# Mutating a minibinder against an Ancylobacter DUF3168 domain-containing protein

Target sequence, possibly one domain of the full protein: MEEALVSLLLTEAPLAALVGDRISWNVFPQGIASPAVRLARIGGAVGLHMQGVDGLDGALVQIDVRARAPEGNDAAGMAPAMAAARAVTARLAGYRGTHAGIVFQGIFPTAQRVSADKIESELFHLVSLDFDIWSRVAA

Starting minibinder, 69 residues: GPLLEFKSSDAFIDFAQFLHEKNPMKSSRAVVKALDQGLDEEGFRELMKKEYPDFSEEDIDEALRLIHQ

Structure prediction before any mutation:
């Protein structure tokens, strides 16, 4: 599922225009350019094992968009972070289809949070999005 | 009573979509986990009143209809 989700995001042209291929699981790589996207599973796995619903996996995924504010302009970077977050939502919210060997049965946005953080004297804007993702491996 | 089961992935997604539309800021994962562990209709109604206190009896009835579809 993880690789397929990144691959799905890379198909969104407005997102690629902002972040390129700077989409990674669990961490923002050291020295990565802005804006960038990080994904993380949050919460425990939920599976459905009912006879009518075989092998459906439920994941709660947090997707963070981070953008650096230039020195002397703390407000800068927020607009590209929000634009990238909107592009993530446009690609994922309500998506249903088969991609990279994974059947995505449904993706439901459940939260958005905006914050800022100072890392080694650099200011970063962060937009965090939560998604309930229901999927299974394609037959 | 008999345990509730989804007959298809489509029925499950319709159910999950219905819960999401009624409360977009709430994950349905707790309700789904309980259903997978085993709930009859009475247990489901009690859980839904707890997890979705703003649902009417009509909303709970619709959720059950979607499970049974």

The site spanned target strands bearing Gly44, Gly58, Phe108, Asp132 and Trp134, and a loop including Leu48, His49 and Met50. The binder met it with its first two helices and adjoining loops. All structures and binding effects described here were computed, not measured in a laboratory.

Each step mutated the running best, initially the starting design, and was compared with it. Mutated residues always belong to the binder.

## Step 1: leucine in place of Val32, histidine in place of Lys33

In helix 2, Val32 rested on target Trp134, while Lys33 grazed target Val46. The modelled interaction got weaker. Both replacements kept those partners, although binder Arg29 lost its packing against Val46. The contacts offered no clear explanation.

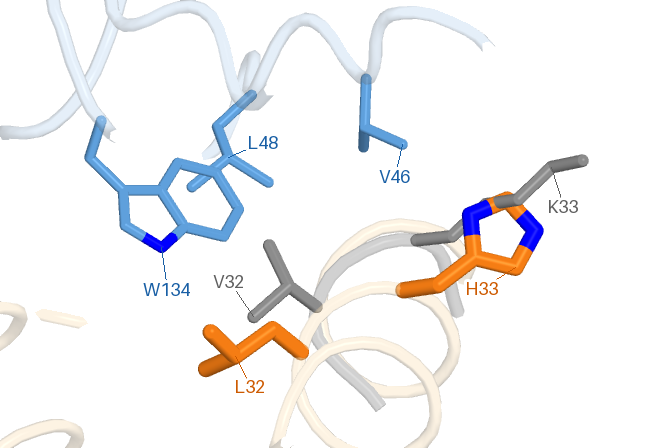
Leucine in place of Val32 and histidine in place of Lys33 near target Val46 and Trp134, with old side chains gray, new ones orange and target residues blue. Here and below, any dashes link polar atoms that lie close in one sampled model; the text goes by what most predictions agree on, which may be fewer bonds.

## Step 2: lysine in place of Arg29, arginine in place of Lys33

Arg29, in helix 2, hydrogen-bonded to the target backbone at Gly44 and Gly58 and lay against Val46, Leu60 and Asp132. Lys33 was peripheral. The swap was predicted to be damaging. Both new side chains only brushed the target, suggesting that positive charge alone could not replace arginine's broad guanidinium group.

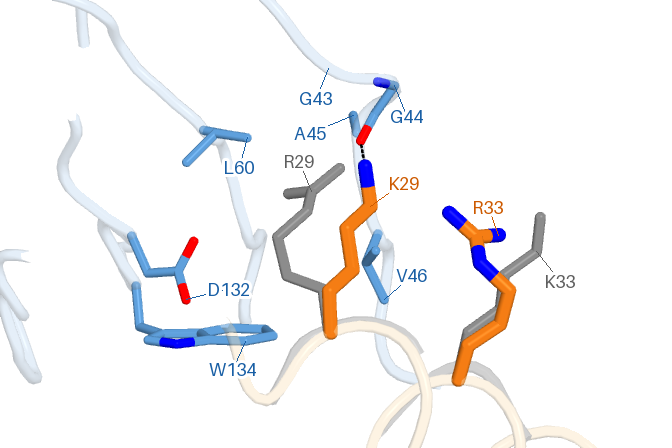
Lysine in place of Arg29 and arginine in place of Lys33, near target Gly44, Val46 and Asp132.

## Step 3: tyrosine in place of His20, asparagine in place of Ser27, lysine in place of Arg29

His20, in helix 1, contacted target Phe108 and Pro109. Loop residue Ser27 hydrogen-bonded to target Asp132, and Arg29 to the two target glycines. The modelled interface deteriorated sharply. No reliable pose emerged, perhaps because three attachment points changed at once.

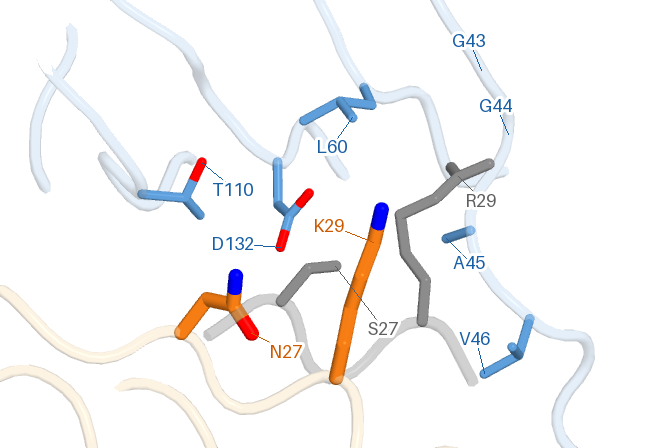
Lysine in place of Arg29 and asparagine in place of Ser27, near target Gly44, Thr110 and Asp132.

## Step 4: glutamine in place of Glu5, tyrosine in place of Asp36

Glu5, in the opening loop, skimmed target Met50 and Gln51. Asp36, in helix 2, touched target Leu48 and hydrogen-bonded to the backbone and side chain of target His49. The pair was predicted to be damaging, and the binder's placement became uncertain. Bulky tyrosine probably could not reproduce the short carboxylate's hydrogen bonds.

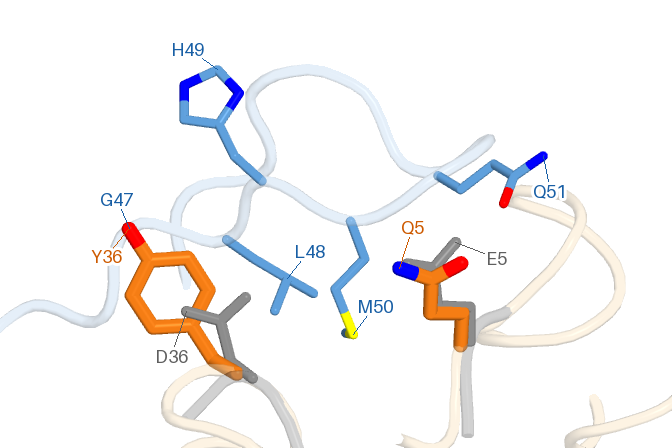
Tyrosine in place of Asp36 and glutamine in place of Glu5, near target Leu48, His49 and Met50.

## Step 5: serine in place of Phe6, tyrosine in place of Lys7, valine in place of Pro24

Among these loop residues, Phe6 leaned on target Met50, Lys7 grazed target Gly52, and Pro24 skirted target Pro109 and Thr110. The mutations were predicted to be tolerated, but brought no clear gain and were not kept. Tyr7 took over the Met50 contact, so one aromatic ring may have compensated for the other.

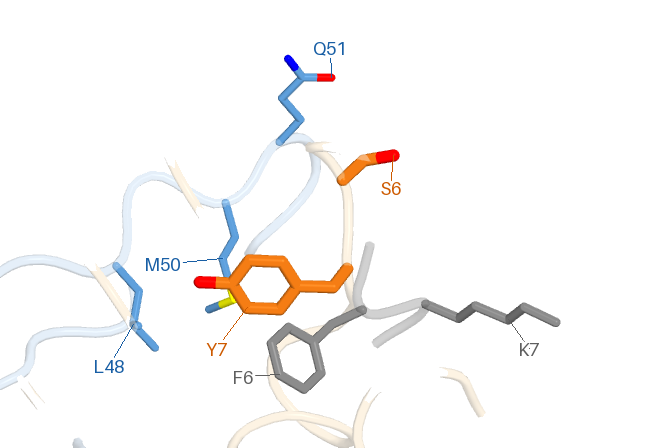
Serine in place of Phe6 and tyrosine in place of Lys7 near target Met50, with the old binder laid onto the new pose.

## Step 6: arginine in place of His20, isoleucine in place of Pro24

His20 sat against target Phe108 and Pro109, with Pro24 at the edge of that patch. The modelled interaction got much weaker, leaving no trustworthy pose. Since the similarly branched valine had been tolerated at position 24, exchanging histidine's compact ring for a long, charged chain seemed the likelier cause.

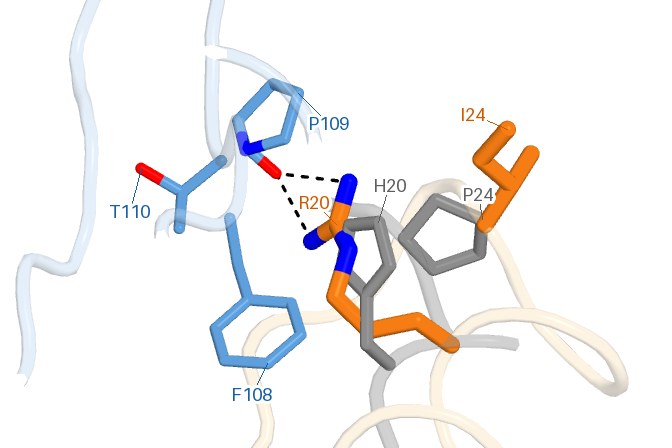
Arginine in place of His20 and isoleucine in place of Pro24, near target Phe108, Pro109 and Thr110.

## Step 7: methionine in place of Phe6, glutamine in place of His20, arginine in place of Asp36

Phe6 had touched target Met50, His20 target Phe108 and Pro109, and Asp36 target Leu48 and His49. The modelled interface deteriorated. Its geometry was too uncertain to interpret, though losing the histidine ring or the aspartate's hydrogen-bond acceptors could have contributed.

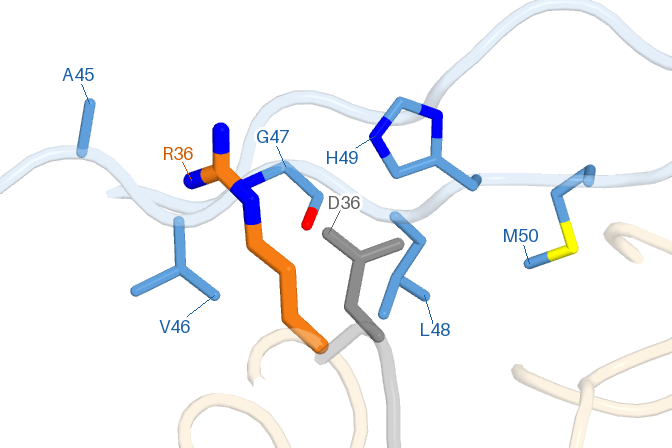
Arginine in place of Asp36, near target Leu48, His49 and Met50.

## Step 8: asparagine in place of Phe6, aspartate in place of Phe12, glutamine in place of Ala16

In helix 1, Phe12 nestled among target Leu48, Leu56 and Trp134, and Ala16 faced target Phe108. Phe6 covered target Met50. This combination was predicted to be severely damaging. The binder could not be placed reliably, plausibly because burying polar groups against hydrophobic residues strips away their water without compensation.

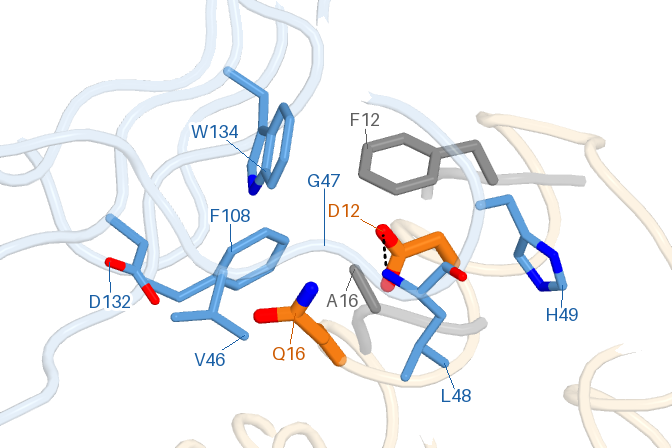
Aspartate in place of Phe12 and glutamine in place of Ala16, near target Leu48, Phe108 and Trp134.

## Step 9: leucine in place of Gln17, lysine in place of Arg29

Gln17, in helix 1, lay against target Phe108, while Arg29 bridged target Gly44 and Gly58. The result was a weaker modelled interaction. Leu17 retained its partner, but Lys29, though bonded to Gly44, lost target Gly58 and Leu60. Lysine again appeared an incomplete substitute.

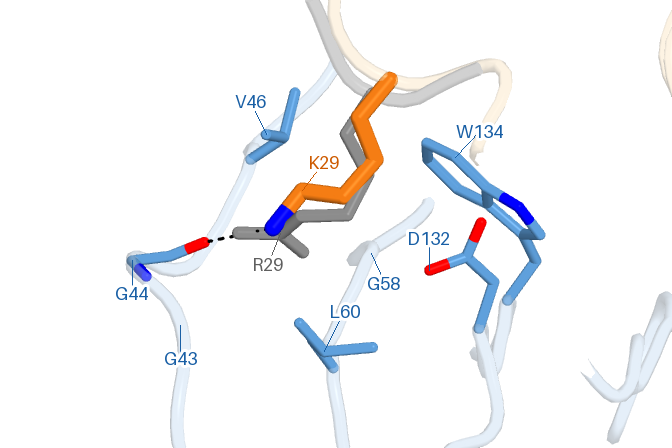
Lysine in place of Arg29, near target Gly44, Gly58 and Leu60.

## Step 10: glutamine in place of Ile13, serine in place of Arg29

Ile13, in helix 1, touched target Gln105, and Arg29 reached across to the target glycines. These mutations were predicted to be damaging. Gln13 shifted to target Arg96, while Ser29 merely grazed target Trp134, probably being too short to cover the vacated surface.

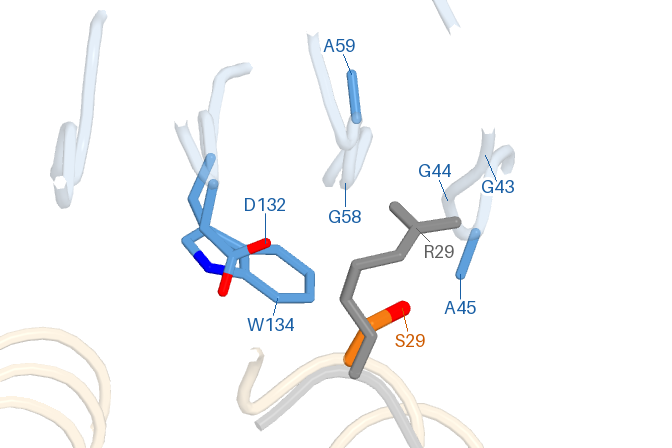
Serine in place of Arg29, near target Gly44, Gly58 and Trp134.

## Step 11: phenylalanine in place of Arg29, arginine in place of His68

Arg29 combined its backbone hydrogen bonds with packing against target Val46, Leu60 and Asp132. His68, in helix 4, had no lasting target contact. The modelled interface improved, and this design became the running best.

Phe29 covered target Gly44, Gly58, Ala59, Leu60, Asp132 and Trp134. Glycines leave the backbone of a strand exposed, and a flat ring lying there may have outweighed the lost hydrogen bonds. Binder Ser9 also gained a backbone hydrogen bond with target Gly52, while binder Phe12 and Ile13 reached target Val53 and Trp134, respectively. Arg68 remained uninvolved, making Phe29 the likelier contributor, although neither was tested alone.

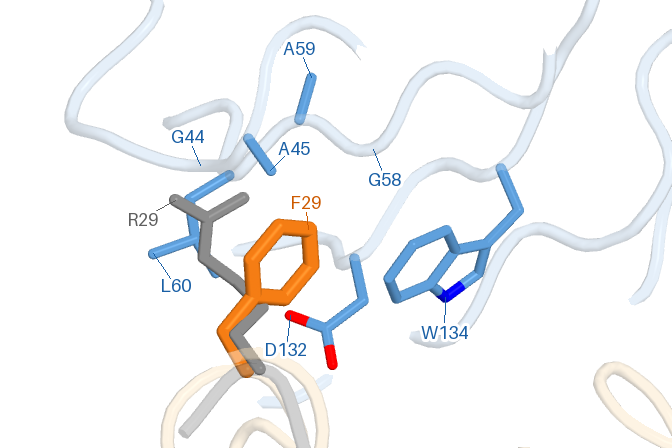
Phenylalanine in place of Arg29, near target Gly44, Gly58, Leu60 and Trp134.

## Step 12: proline in place of Phe12, valine in place of Ala16, aspartate in place of Glu57

Phe12 now contacted target Leu48, Met50, Val53, Leu56 and Trp134. Ala16 met target Phe108, and Glu57, in helix 4, had no steady partner. The modelled interaction got weaker. Val16 added Trp134, but Pro12 kept only Leu56. Removing the ring likely underfilled this patch, and proline may also have disturbed helix 1.

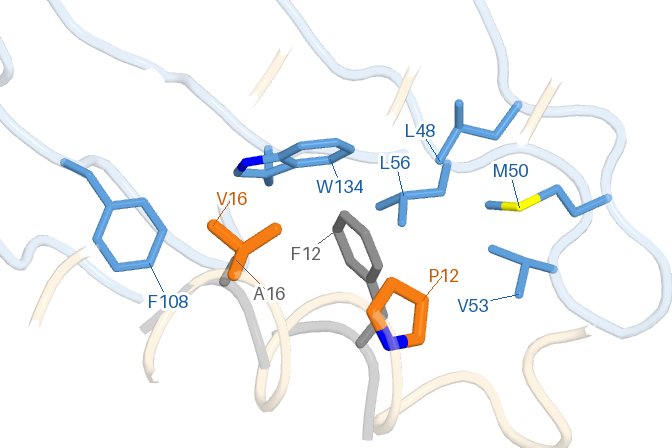
Proline in place of Phe12 and valine in place of Ala16, near target Leu56, Phe108 and Trp134.

## Step 13: aspartate in place of Ser8, arginine in place of Phe29, phenylalanine in place of Leu35

Loop residue Ser8 brushed target Gly52 and Val53, Phe29 covered the glycine patch, and Leu35, in helix 2, grazed target Met50. Together the mutations were predicted to be damaging. Arg29 recovered its backbone hydrogen bonds and Phe35 settled against Met50, but position 29 lost its packing with target Ala59, Asp132 and Trp134. This supported a preference for the ring there.

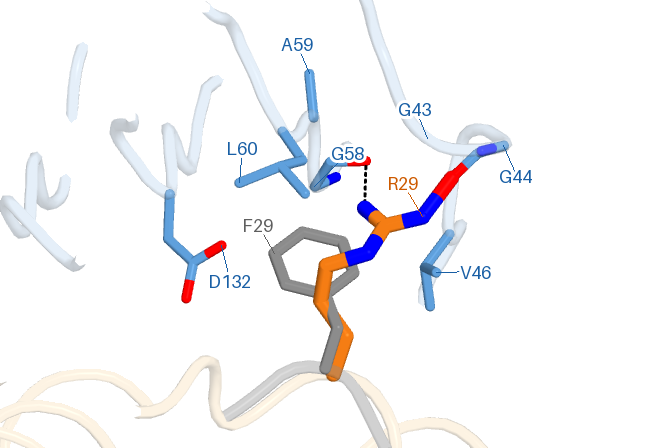
Arginine in place of Phe29, near target Gly44, Val46, Gly58 and Leu60.

## Step 14: methionine in place of Phe6, arginine in place of Lys7 and of Ala16

Phe6 rested on target Met50, Lys7 skimmed target Gln51 and Gly52, and Ala16 abutted target Phe108. The modelled interface deteriorated greatly. Arg16 formed a salt bridge with target Asp132, but binder Ser27 lost its hydrogen bond to that residue. Met6 moved to target Val53, and binder Phe12 lost target Leu48 and Val53. Arginine may have been too large for position 16, displacing its neighbours.

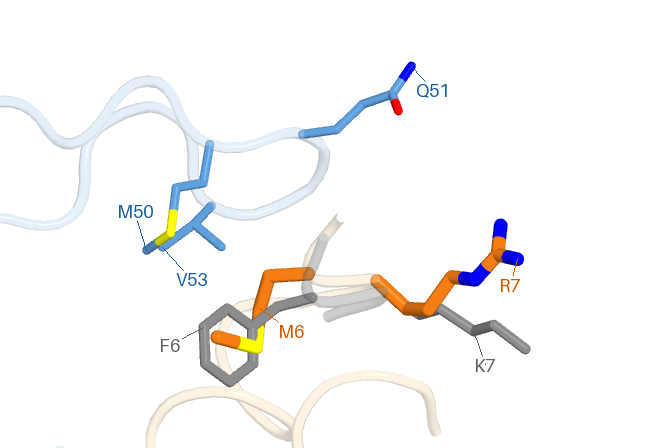
Methionine in place of Phe6 and arginine in place of Lys7, near target Met50, Gln51 and Val53.

## Step 15: valine in place of Gln17, asparagine in place of Pro24

Gln17 touched target Phe108, and Pro24 lightly met target Pro109 and Thr110. A weaker modelled interaction followed. Val17 kept Phe108 and Asn24 had no stable partner, while binder Ile13 and His20 lost target Trp134 and Pro109, respectively. Helix 1 may have sat less snugly.

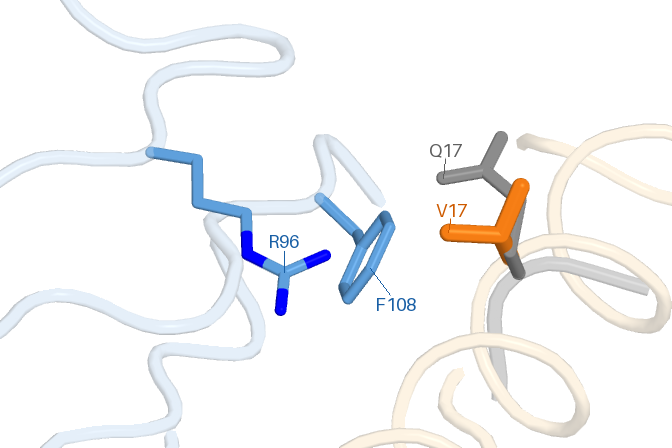
Valine in place of Gln17, near target Arg96 and Phe108.

## Step 16: phenylalanine in place of Gln17, methionine in place of Phe29

Gln17 adjoined target Phe108, and Phe29 spanned the target glycines and Leu60. The pair was predicted to be damaging. Phe17 added target Arg96, while Met29 kept most of the ring's partners but lost Leu60. Flexible methionine may have matched the flat surface less well, though helix 1 also lost some packing.

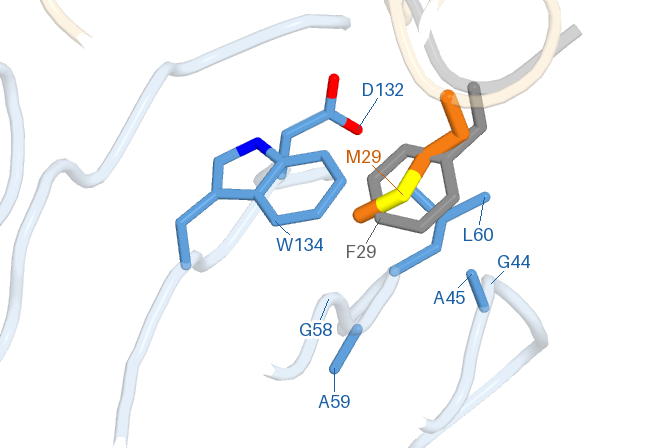
Methionine in place of Phe29, near target Gly44, Gly58, Leu60 and Trp134.

## Step 17: tyrosine in place of Phe12, arginine in place of Lys33

Phe12 filled the hydrophobic patch beside target Trp134, and Lys33 now lay against target Gly44. These mutations were predicted to be tolerated, leaving the running best unchanged. Tyr12 retained target Val53, Leu56 and Trp134 but lost Leu48 and Met50, while Arg33 hydrogen-bonded to the Gly44 backbone. Gains and losses may have cancelled.

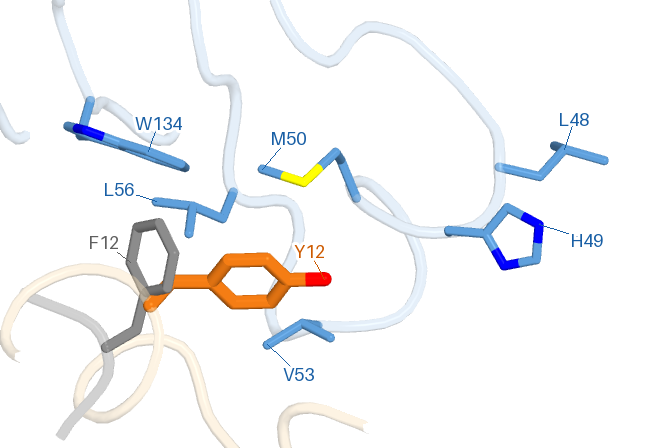
Tyrosine in place of Phe12, near target Val53, Leu56 and Trp134.

## Step 18: valine in place of Ala16, isoleucine in place of Met48, aspartate in place of Glu57

Ala16 contacted target Phe108, whereas binder Met48, in helix 3, and Glu57 made no persistent target contact. The modelled interaction got stronger, and all three mutations entered the running best. Contact partners were unchanged, leaving the cause open. Valine may have filled the space beside Phe108 better, or the other mutations may have helped the fold. Because Val16 and Asp57 also appeared in step 12, proline became the likelier culprit there.

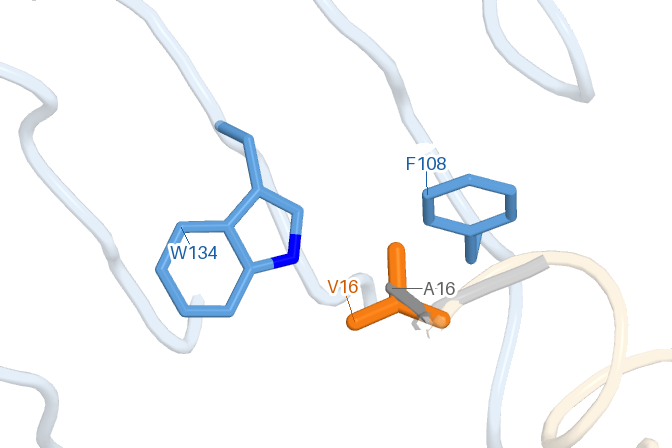
Valine in place of Ala16, near target Phe108 and Trp134.

## Step 19: glutamine in place of Asn23, lysine in place of Pro24

In the loop between helices 1 and 2, Asn23 had no steady partner and Pro24 grazed target Pro109 and Thr110. The mutations were predicted to be advantageous and were kept. Neither new residue engaged the target steadily, but binder Met25 gained target Pro109 and Phe29 gained target Ala45, while binder Asp10 lost its salt bridge to target Arg96. Removing proline's backbone constraint may have let the loop settle closer.

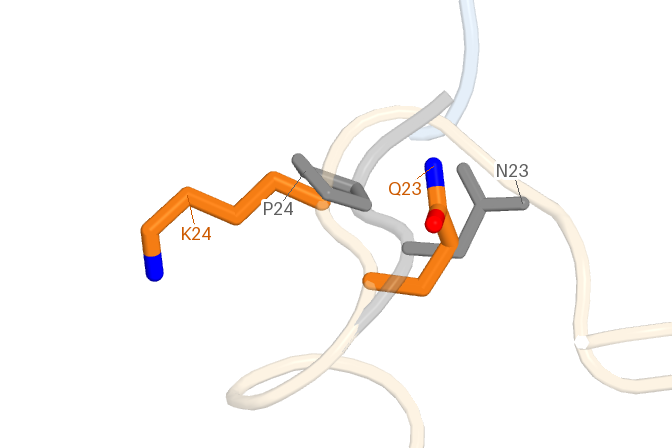
Lysine in place of Pro24 and glutamine in place of Asn23, with no target residue close enough to be drawn.

## The final design and what the target favored

The design from step 19 was the overall best: GPLLEFKSSDAFIDFVQFLHEKQKMKSSFAVVKALDQGLDEEGFRELIKKEYPDFSDEDIDEALRLIRQ

It carried Val16, Gln23, Lys24, Phe29, Ile48, Asp57 and Arg68. Its modelled interaction was far stronger than that of the starting design, and its pose was predicted with confidence.

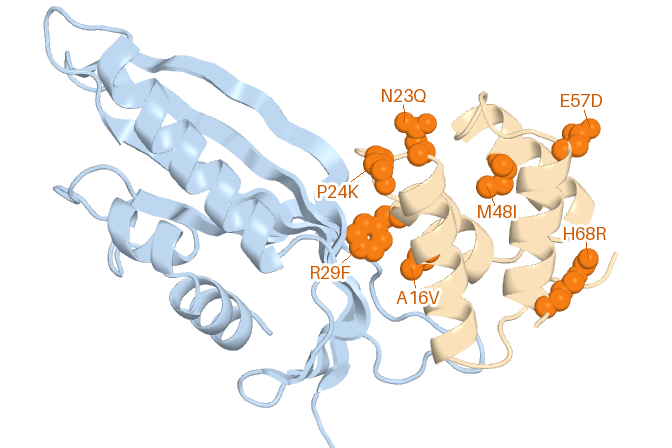
The final complex, with the target pale blue, the binder pale orange and side chains that differ from the start as orange spheres.

The predictions favored two aromatic anchors on the binder: phenylalanine at position 29, over target Gly44 and Gly58, and a ring at position 12, against target Val53, Leu56 and Trp134. Beside target Phe108, they favored a small hydrophobic residue at binder position 16, with Gln17 and His20 retained. Binder Ile13 and Val32 added nonpolar packing on target Trp134, as Phe6 and Leu35 did on target Met50.

Polar contacts completed the final model. Binder His20, Ser27 and Ser28 hydrogen-bonded to target Asp132, and binder Asp36 to the target backbone at His49 and Met50. Binder Met25 lay along target Pro109 to Gln112.

The predictions disfavored designs with lysine, serine, methionine or a return to arginine at binder position 29, aspartate or proline at 12, long polar side chains at 16, or replacements for His20 and Asp36. Since mutations always came in groups, these preferences remained inferences. Overall, the models favored close, shape-matched packing over an added salt bridge or hydrogen bond that came at its expense.